Q: What is the target?

A: A bacterial SUF system NifU family protein, involved in iron-sulfur cluster assembly. The binder is a nanobody, numbered sequentially along its chain. Every structure and outcome here is computed, not measured.

Target: MSDINELYKRSIFDHNRNPRNFHAMENASHSCDGYNPLCGDKVHIYVRLDGSDTVEDVSFTGSGCAIFKASASFMTSAIKGMTQVQARETVSKFLDMVTGSSDPEPEDKSMGKLSIFQGVREFPSRVKCATLAWHALTCALDKSTDGEKASSATPDSEARKDVVSTE

Starting nanobody: QVQLVESGGGLVQAGGTLKLSCAASGSTSGINIMAWYRQAPGKQRELVASINRKGTTYYADSVKGRFTISKDNAENTLYLRMNSLKPEDTAVYYCKALVRRGFYAYDYWGQGTQVTVSS

Structure prediction before any mutation:
């Protein structure tokens, strides 16, 4: 009997039922939307970077499966207080872990409780659920809501450019 | 396991000055960022100012040049000096500490202190 499997399931259910940082953010400095057409998962990621390029606050809204919501909840709890560089490194490590692009590292402390998602790599359809919020975070950090690139000649039909898809 | 207690609120006339304090106690060694938020009736709680462990500060545009955030690491106390107060600054002011425990960070909140600015 594996007690680890029970804990893993309970943590995902807990974060699905009681998602952390689950709210919109007024005055976000960075944001991006994400959509997984296969599962119908939708996410809105909000980030406030302070003047030291540190994630002072991060939140999300949206709807989707338990794996998606738990992944977003764990992500926001993990990256609060990180610099943008540290957050991007964490994204890279998480994506490597769940896609199976490298052998598992024995260093569990580097990923903390996020290591519970490692088993997702055995289920390709679940990988998209687990990664959606992380791709949306990267999109948010790549863009600023503070009027960066204020070239207003940009066509209006591209008002949706803050949307990322995990197709 | 981190307790935050705000003090220093009160009634002040427009143009006046107040200094808020937030005493942190408990397991304070992991505090990463401290911040002041405020909430006016019928509005969402908003970030006013923050300070990280290195002393780097951030201010909302509505308070830049009027408010100063600072901290006393020896006493684990956060301060907000509010100058040139306006009726629009009327709100409950909350202290927040972002505490890192290993891989994850957690928010702790005080109960708030009322600031009322009369015209």
């Amino acid at each position: 009997m594996s007690d680890i499997n029970e804990l893993y399931k309970r943590s995902i259910f807990d974060h699905n039922r009681n998602p952390r940082n689950f709210h919109a953010m007024e005055n976000a400095s960075h944001s991006c939307d994400g959509y997984n057409p296969l599962c119908g998962d939708k996410v809105h990621i909000y980030v406030r970077l302070d003047g030291s390029d540190t994630v002072e606050d991060v939140s999300f809204t949206g709807s989707g499966c338990a794996i998606f919501k738990a992944s977003a909840s764990f992500m926001t709890s993990a990256i609060k207080g990180m610099t943008q560089v540290q957050a991007r490194e964490t994204v890279s490590k998480f994506l490597d872990m769940v896609t199976g692009s490298s052998d598992p590292e024995p260093e569990d402390k580097s990923m903390g409780k996020l290591s519970i998602f490692q088993g997702v790599r055995e289920f390709p359809s679940r990988v998209k659920c687990a990664t959606l919020a992380w791709h949306a975070l990267t999109c948010a950090l790549d863009k600023s809501t503070d009027g960066e690139k204020a070239s207003s000649a940009t066509p209006d039909s591209e008002a949706r450019k803050d949307v990322v898809s995990t197709e | 396991q981190v307790q935050l207690v705000e003090s220093g609120g009160g009634l002040v006339q427009a143009g006046g000055t107040l200094k808020l304090s937030c005493a942190a106690s408990g397991s304070t060694s992991g505090i990463n960022i401290m911040a002041w938020y405020r909430q006016a009736p019928g509005k969402q709680r908003e970030l006013v100012a923050s300070i990280n462990r290195k002393g780097t500060t951030y201010y909302a545009d509505s308070v830049k040049g009027r408010f100063t955030i600072s901290k006393d690491n020896a006493e684990n106390t956060l301060y907000l000096r509010m100058n040139s107060l306006k009726p629009e600054d009327t709100a409950v002011y909350y202290c927040k500490a972002l505490v890192r425990r290993g891989f994850y960070a957690y928010d702790y909140w005080g109960q708030g202190t009322q600031v009322t600015v009369s015209s």

Q: Where is the site?

A: The nanobody's CDR1, CDR2 and framework meet the target's strands around Asp50 and Glu56. CDR3 reaches the target's Ser77, Ala78, Lys80 and Met111 to Leu114. Each round is compared with the parent sequence, the best nanobody so far.

Q: What do Asn32 to Ser, Phe103 to Val and Tyr104 to Lys do to binding?

A: Predicted binding is reduced, with no reliable pose. In the parent, CDR1's Asn32 only grazes target Gly81, while the two CDR3 rings cover target residues including Ala78, Met111 and Lys113. Valine may underfill that surface, and lysine may repel Lys113.

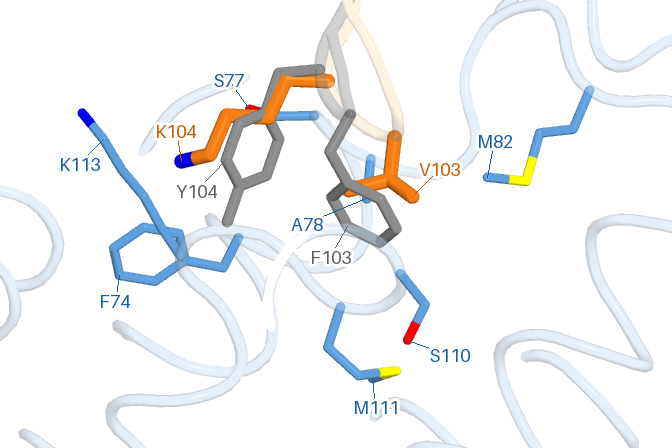
Phe103 to Val and Tyr104 to Lys overlaid on the parent's pose near target Met111 and Lys113, with old side chains gray, new ones orange and target residues blue. In every panel, a dashed line is a polar contact in that particular model; the description keeps to bonds found in a majority of the models.

Q: Is binding better after Ile33 to Asp, Ser50 to Asp and Thr56 to Phe?

A: No, it is predicted to be far worse, without a dependable pose. Ile33 rests on target Glu56 and CDR2's Ser50 skims target Asp50 and Glu56, so new acids probably face repulsion. Phenylalanine may also crowd target Ser52, which Thr56 touches.

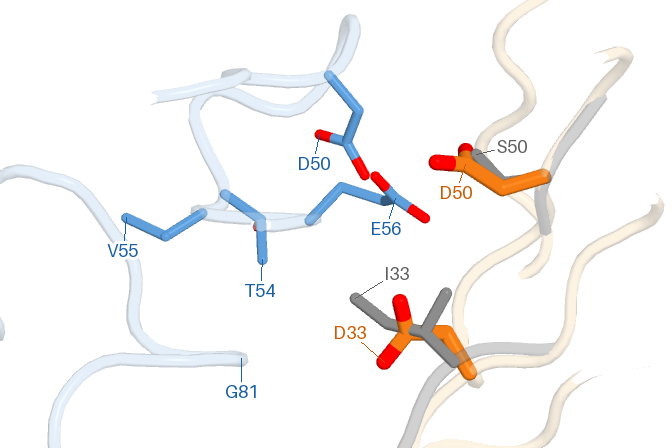
Ile33 to Asp and Ser50 to Asp overlaid on the parent's pose near target Asp50 and Glu56.

Q: Should I expect Phe103 to Tyr, Tyr104 to Glu and Ala105 to Ser to boost binding?

A: Yes, a large boost is predicted, and this becomes the parent sequence. Tyr103 lies against target Ala78, Met111 and Leu114, now adding Met82 and Thr90. Glu104 trades broad aromatic contact for a salt bridge with target Lys113. Ser105 keeps the backbone hydrogen bond to target Ser77 and adds another. This round cannot apportion the credit.

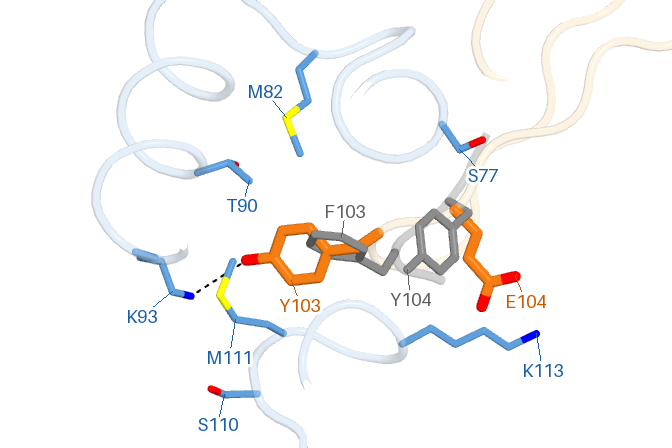
Phe103 to Tyr and Tyr104 to Glu with target Met82, Thr90 and Lys113.

Q: How do Tyr58 to Asn, Leu98 to Trp and Asp107 to Gln affect binding?

A: Predicted binding falls sharply, and the nanobody sits differently. Tyr58 in CDR2 had touched target Asp50, while Leu98 and Asp107 in CDR3 met target Lys80, the latter through a salt bridge. Now Asn58 reaches target Ser52 and Thr83, Trp98 meets Val85 and Arg88, and Gln107 bonds to Ser92 and Lys161. Losing the hold on Lys80 may explain the shift.

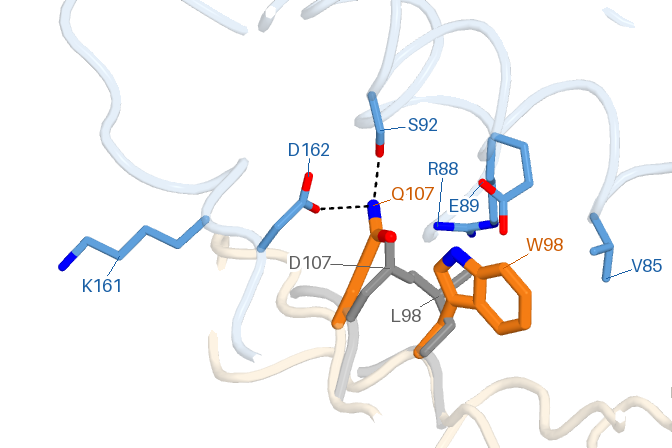
Leu98 to Trp and Asp107 to Gln near target Val85, Arg88 and Ser92, with the parent overlaid on the variant's pose.

Q: Is binding better with Ala35 to Leu, Lys96 to Ser and Leu98 to Gly?

A: No, much worse in the prediction, and no pose is trustworthy. Ala35 in CDR1 has no steady contact, but the CDR3 mutations remove Lys96's salt bridge with target Glu56 and the side chain resting on target Lys80, both plausible costs.

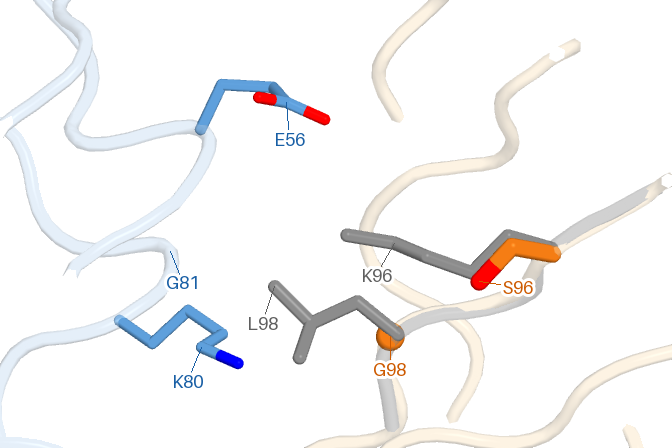
Lys96 to Ser and Leu98 to Gly overlaid on the parent's pose near target Glu56 and Lys80.

Q: Should I expect a boost from Leu98 to Arg, Glu104 to Asp and Asp107 to Val?

A: No, expect a steep decline, with the pose unresolved. Arginine would put positive charge beside target Lys80, while valine removes the acid paired with it. The shorter Asp104 may also reach target Lys113 less easily.

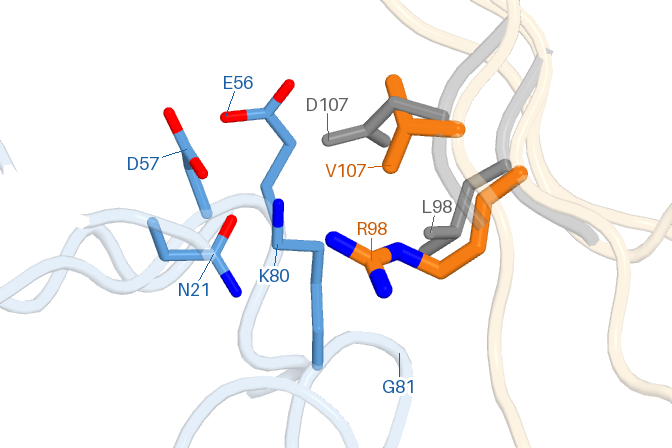
Leu98 to Arg and Asp107 to Val overlaid on the parent's pose near target Asp57 and Lys80.

Q: What follows from Ala35 to Gly, Asn52 to Ile and Leu98 to Val?

A: Weaker predicted binding. Position 35 still lacks steady contact, and Val98 still meets target Lys80. In CDR2, Asn52 had brushed target Ser52, whereas Ile52 lies against target Asp50, perhaps a poor partner for a hydrophobic group. The binder's Lys96 also comes near the like-charged Lys80.

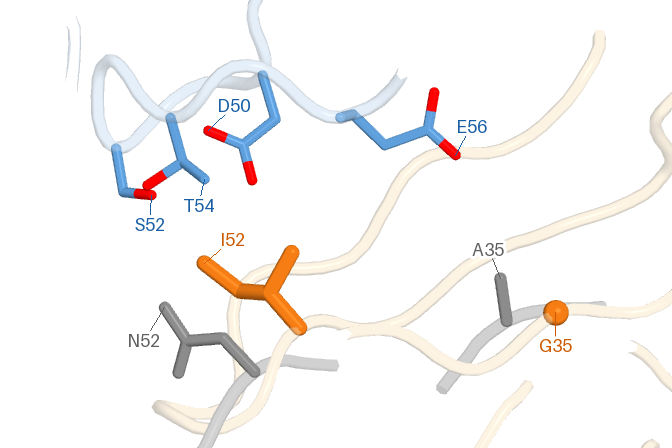
Asn52 to Ile and Ala35 to Gly with target Asp50, Ser52 and Glu56.

Q: Is binding better after Thr56 to Gly?

A: Better, yes, as modelled, and this becomes the parent sequence. Threonine pressed against target Ser52, which glycine scarcely touches. The binder's Asn52 gains hydrogen bonds to target Asp50 and Thr54, although framework Leu47 loses contact with target Glu56. Removing the side chain probably lets CDR2 settle more favorably.

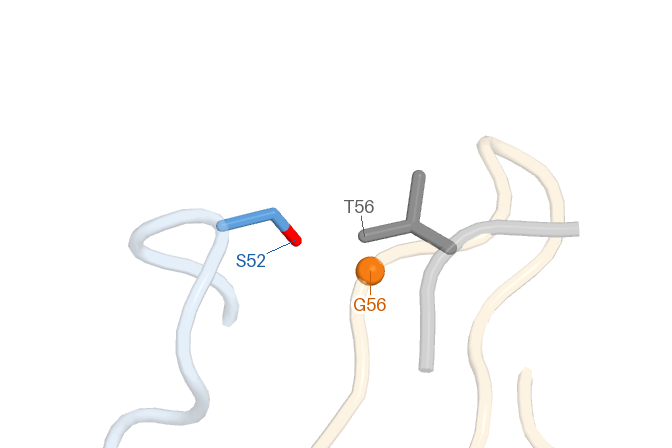
Thr56 to Gly beside target Ser52.

Q: Should Asn52 to Asp, Tyr58 to Gln and Leu98 to Thr boost binding?

A: Yes, a boost is likely, and all three carry forward. Asp52 keeps hydrogen bonds to target Ser52 and Thr54 but loses the one to Asp50, now a like-charged neighbor. Gln58 retains contact with target Arg48 and Asp50, and Thr98 with Lys80. New hydrogen bonds, from framework Tyr37 to target Arg48 and from Gly56's backbone to target Ser52, may outweigh the repulsion.

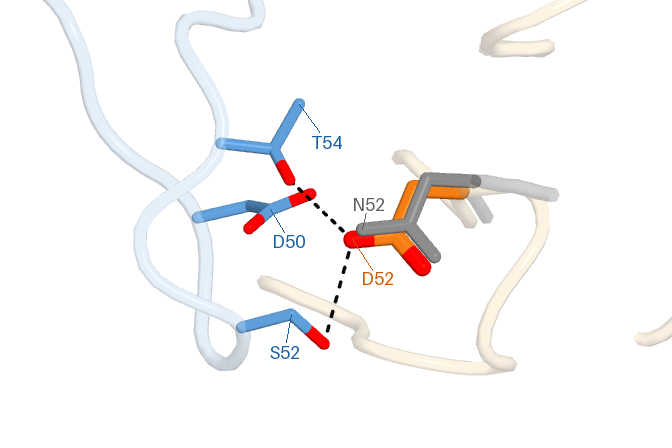
Asn52 to Asp with target Asp50, Ser52 and Thr54.

Q: What is the consequence of Asp52 to Asn, Tyr103 to Glu and Ser105 to Arg?

A: Greatly reduced predicted binding, with no convincing pose. Asn52 bonded to this site in an earlier parent, so suspicion falls on CDR3. Glu103 would put charge on the target's hydrophobic Met82, Met111 and Leu114, and Arg105 may be too bulky beside target Ser77.

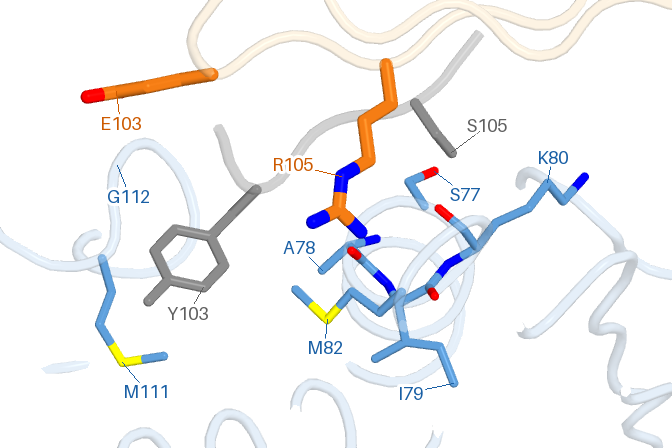
Tyr103 to Glu and Ser105 to Arg overlaid on the parent's pose near target Ser77, Met82 and Met111.

Q: Is binding better after Ile33 to Asn, Gly56 to Met and Asp107 to Gln?

A: No, it is computed to be far worse, and the placement is uncertain. Asparagine replaces Ile33's hydrophobic contact with target Thr54 and Glu56, methionine restores bulk beside target Ser52, and glutamine cannot form a salt bridge with target Lys80. Any could contribute.

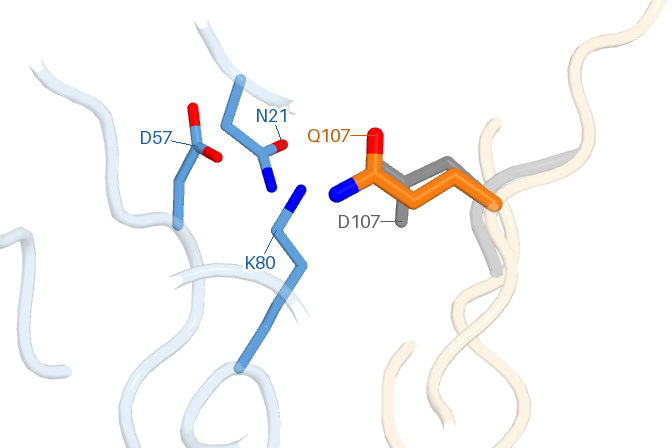
Asp107 to Gln overlaid on the parent's pose near target Asp57 and Lys80.

Q: Should I expect Tyr103 to Phe to boost binding?

A: No, expect little change, so tyrosine stays. Both rings touch target Ala78, Met82, Thr90, Met111 and Leu114. The hydroxyl looks dispensable, suggesting that the earlier CDR3 gain owes more to Glu104, Ser105 or both.

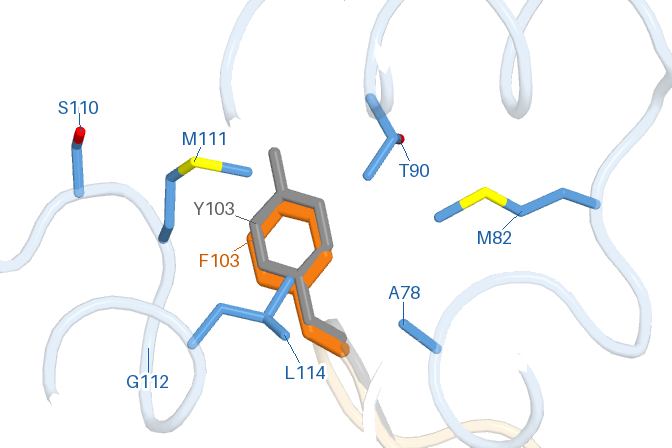
Tyr103 to Phe among target Ala78, Met82, Met111 and Leu114.

Q: What does Gln58 to Lys do to binding?

A: Predicted binding is essentially unaltered, and glutamine stays. Both lie against target Arg48 and Asp50. Lysine gains no salt bridge, and attraction to one neighbor may offset repulsion from the other.

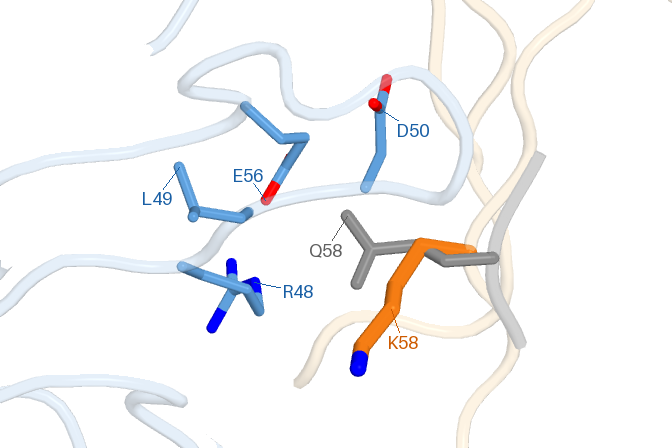
Gln58 to Lys beside target Arg48 and Asp50.

Q: Is binding better after Ile33 to Leu?

A: Not better; the prediction is about the same, so isoleucine remains. Leucine keeps contact with target Glu56 but loses Thr54. New hydrogen bonds from the binder's Asn32 and Lys96 to the target backbone bring no net gain.

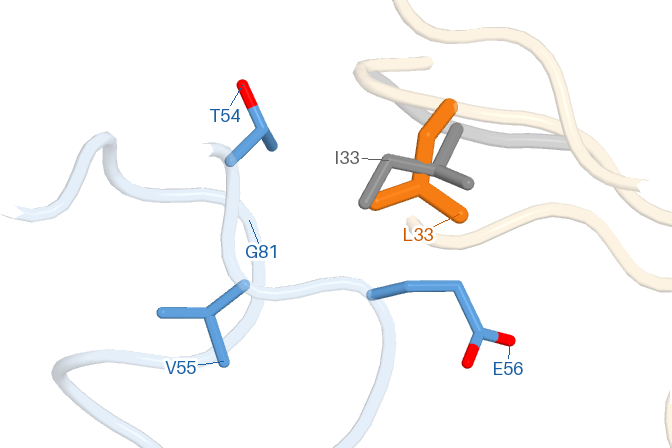
Ile33 to Leu with target Thr54 and Glu56.

Q: Should Gln58 to Asn boost binding?

A: No, expect about the same, and the parent stands. The shorter amide keeps target Asp50 but loses Arg48, a contact that apparently matters little.

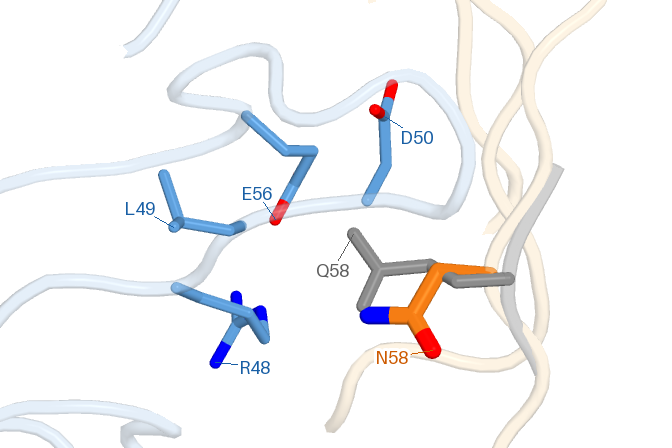
Gln58 to Asn beside target Arg48 and Asp50.

Q: Which design is best overall?

A: The one carrying Asp52, Gly56, Gln58, Thr98, Tyr103, Glu104 and Ser105. It is predicted to bind far better than the start, with a confidently modelled interface.

Final nanobody: QVQLVESGGGLVQAGGTLKLSCAASGSTSGINIMAWYRQAPGKQRELVASIDRKGGTQYADSVKGRFTISKDNAENTLYLRMNSLKPEDTAVYYCKATVRRGYESYDYWGQGTQVTVSS

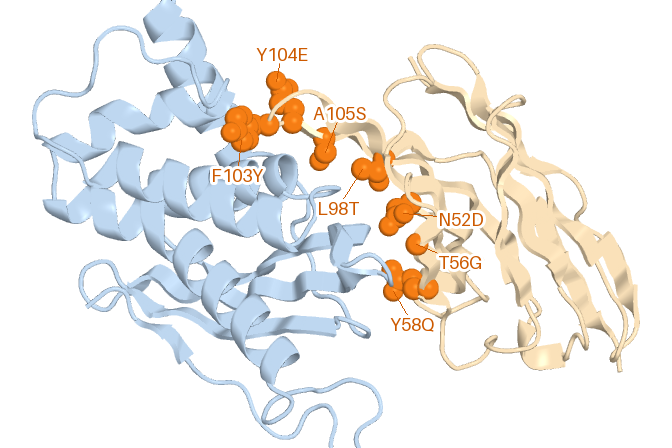
The final complex, with the target pale blue, the nanobody pale orange and side chains differing from the start as orange spheres.

Q: What does this target want from a binder?

A: The predictions favor an aromatic ring at binder position 103 for the hydrophobic patch around target Met111, and three charge pairs: binder Lys96 with target Glu56, Glu104 with Lys113, and Asp107 with Lys80. They also favor a small Ser105 bonding to target Ser77, glycine at 56, a hydrogen-bonding residue at 52, isoleucine or leucine at 33, and a modest, uncharged side chain at 98. Position 58 accepts several polar residues.

They disfavor bulk at 56, 98 or 105, charge at 103, acids at 33 and 50, positive charge facing the target's lysines, and broken salt bridges. Those warnings come from combined mutations, so each remains an inference.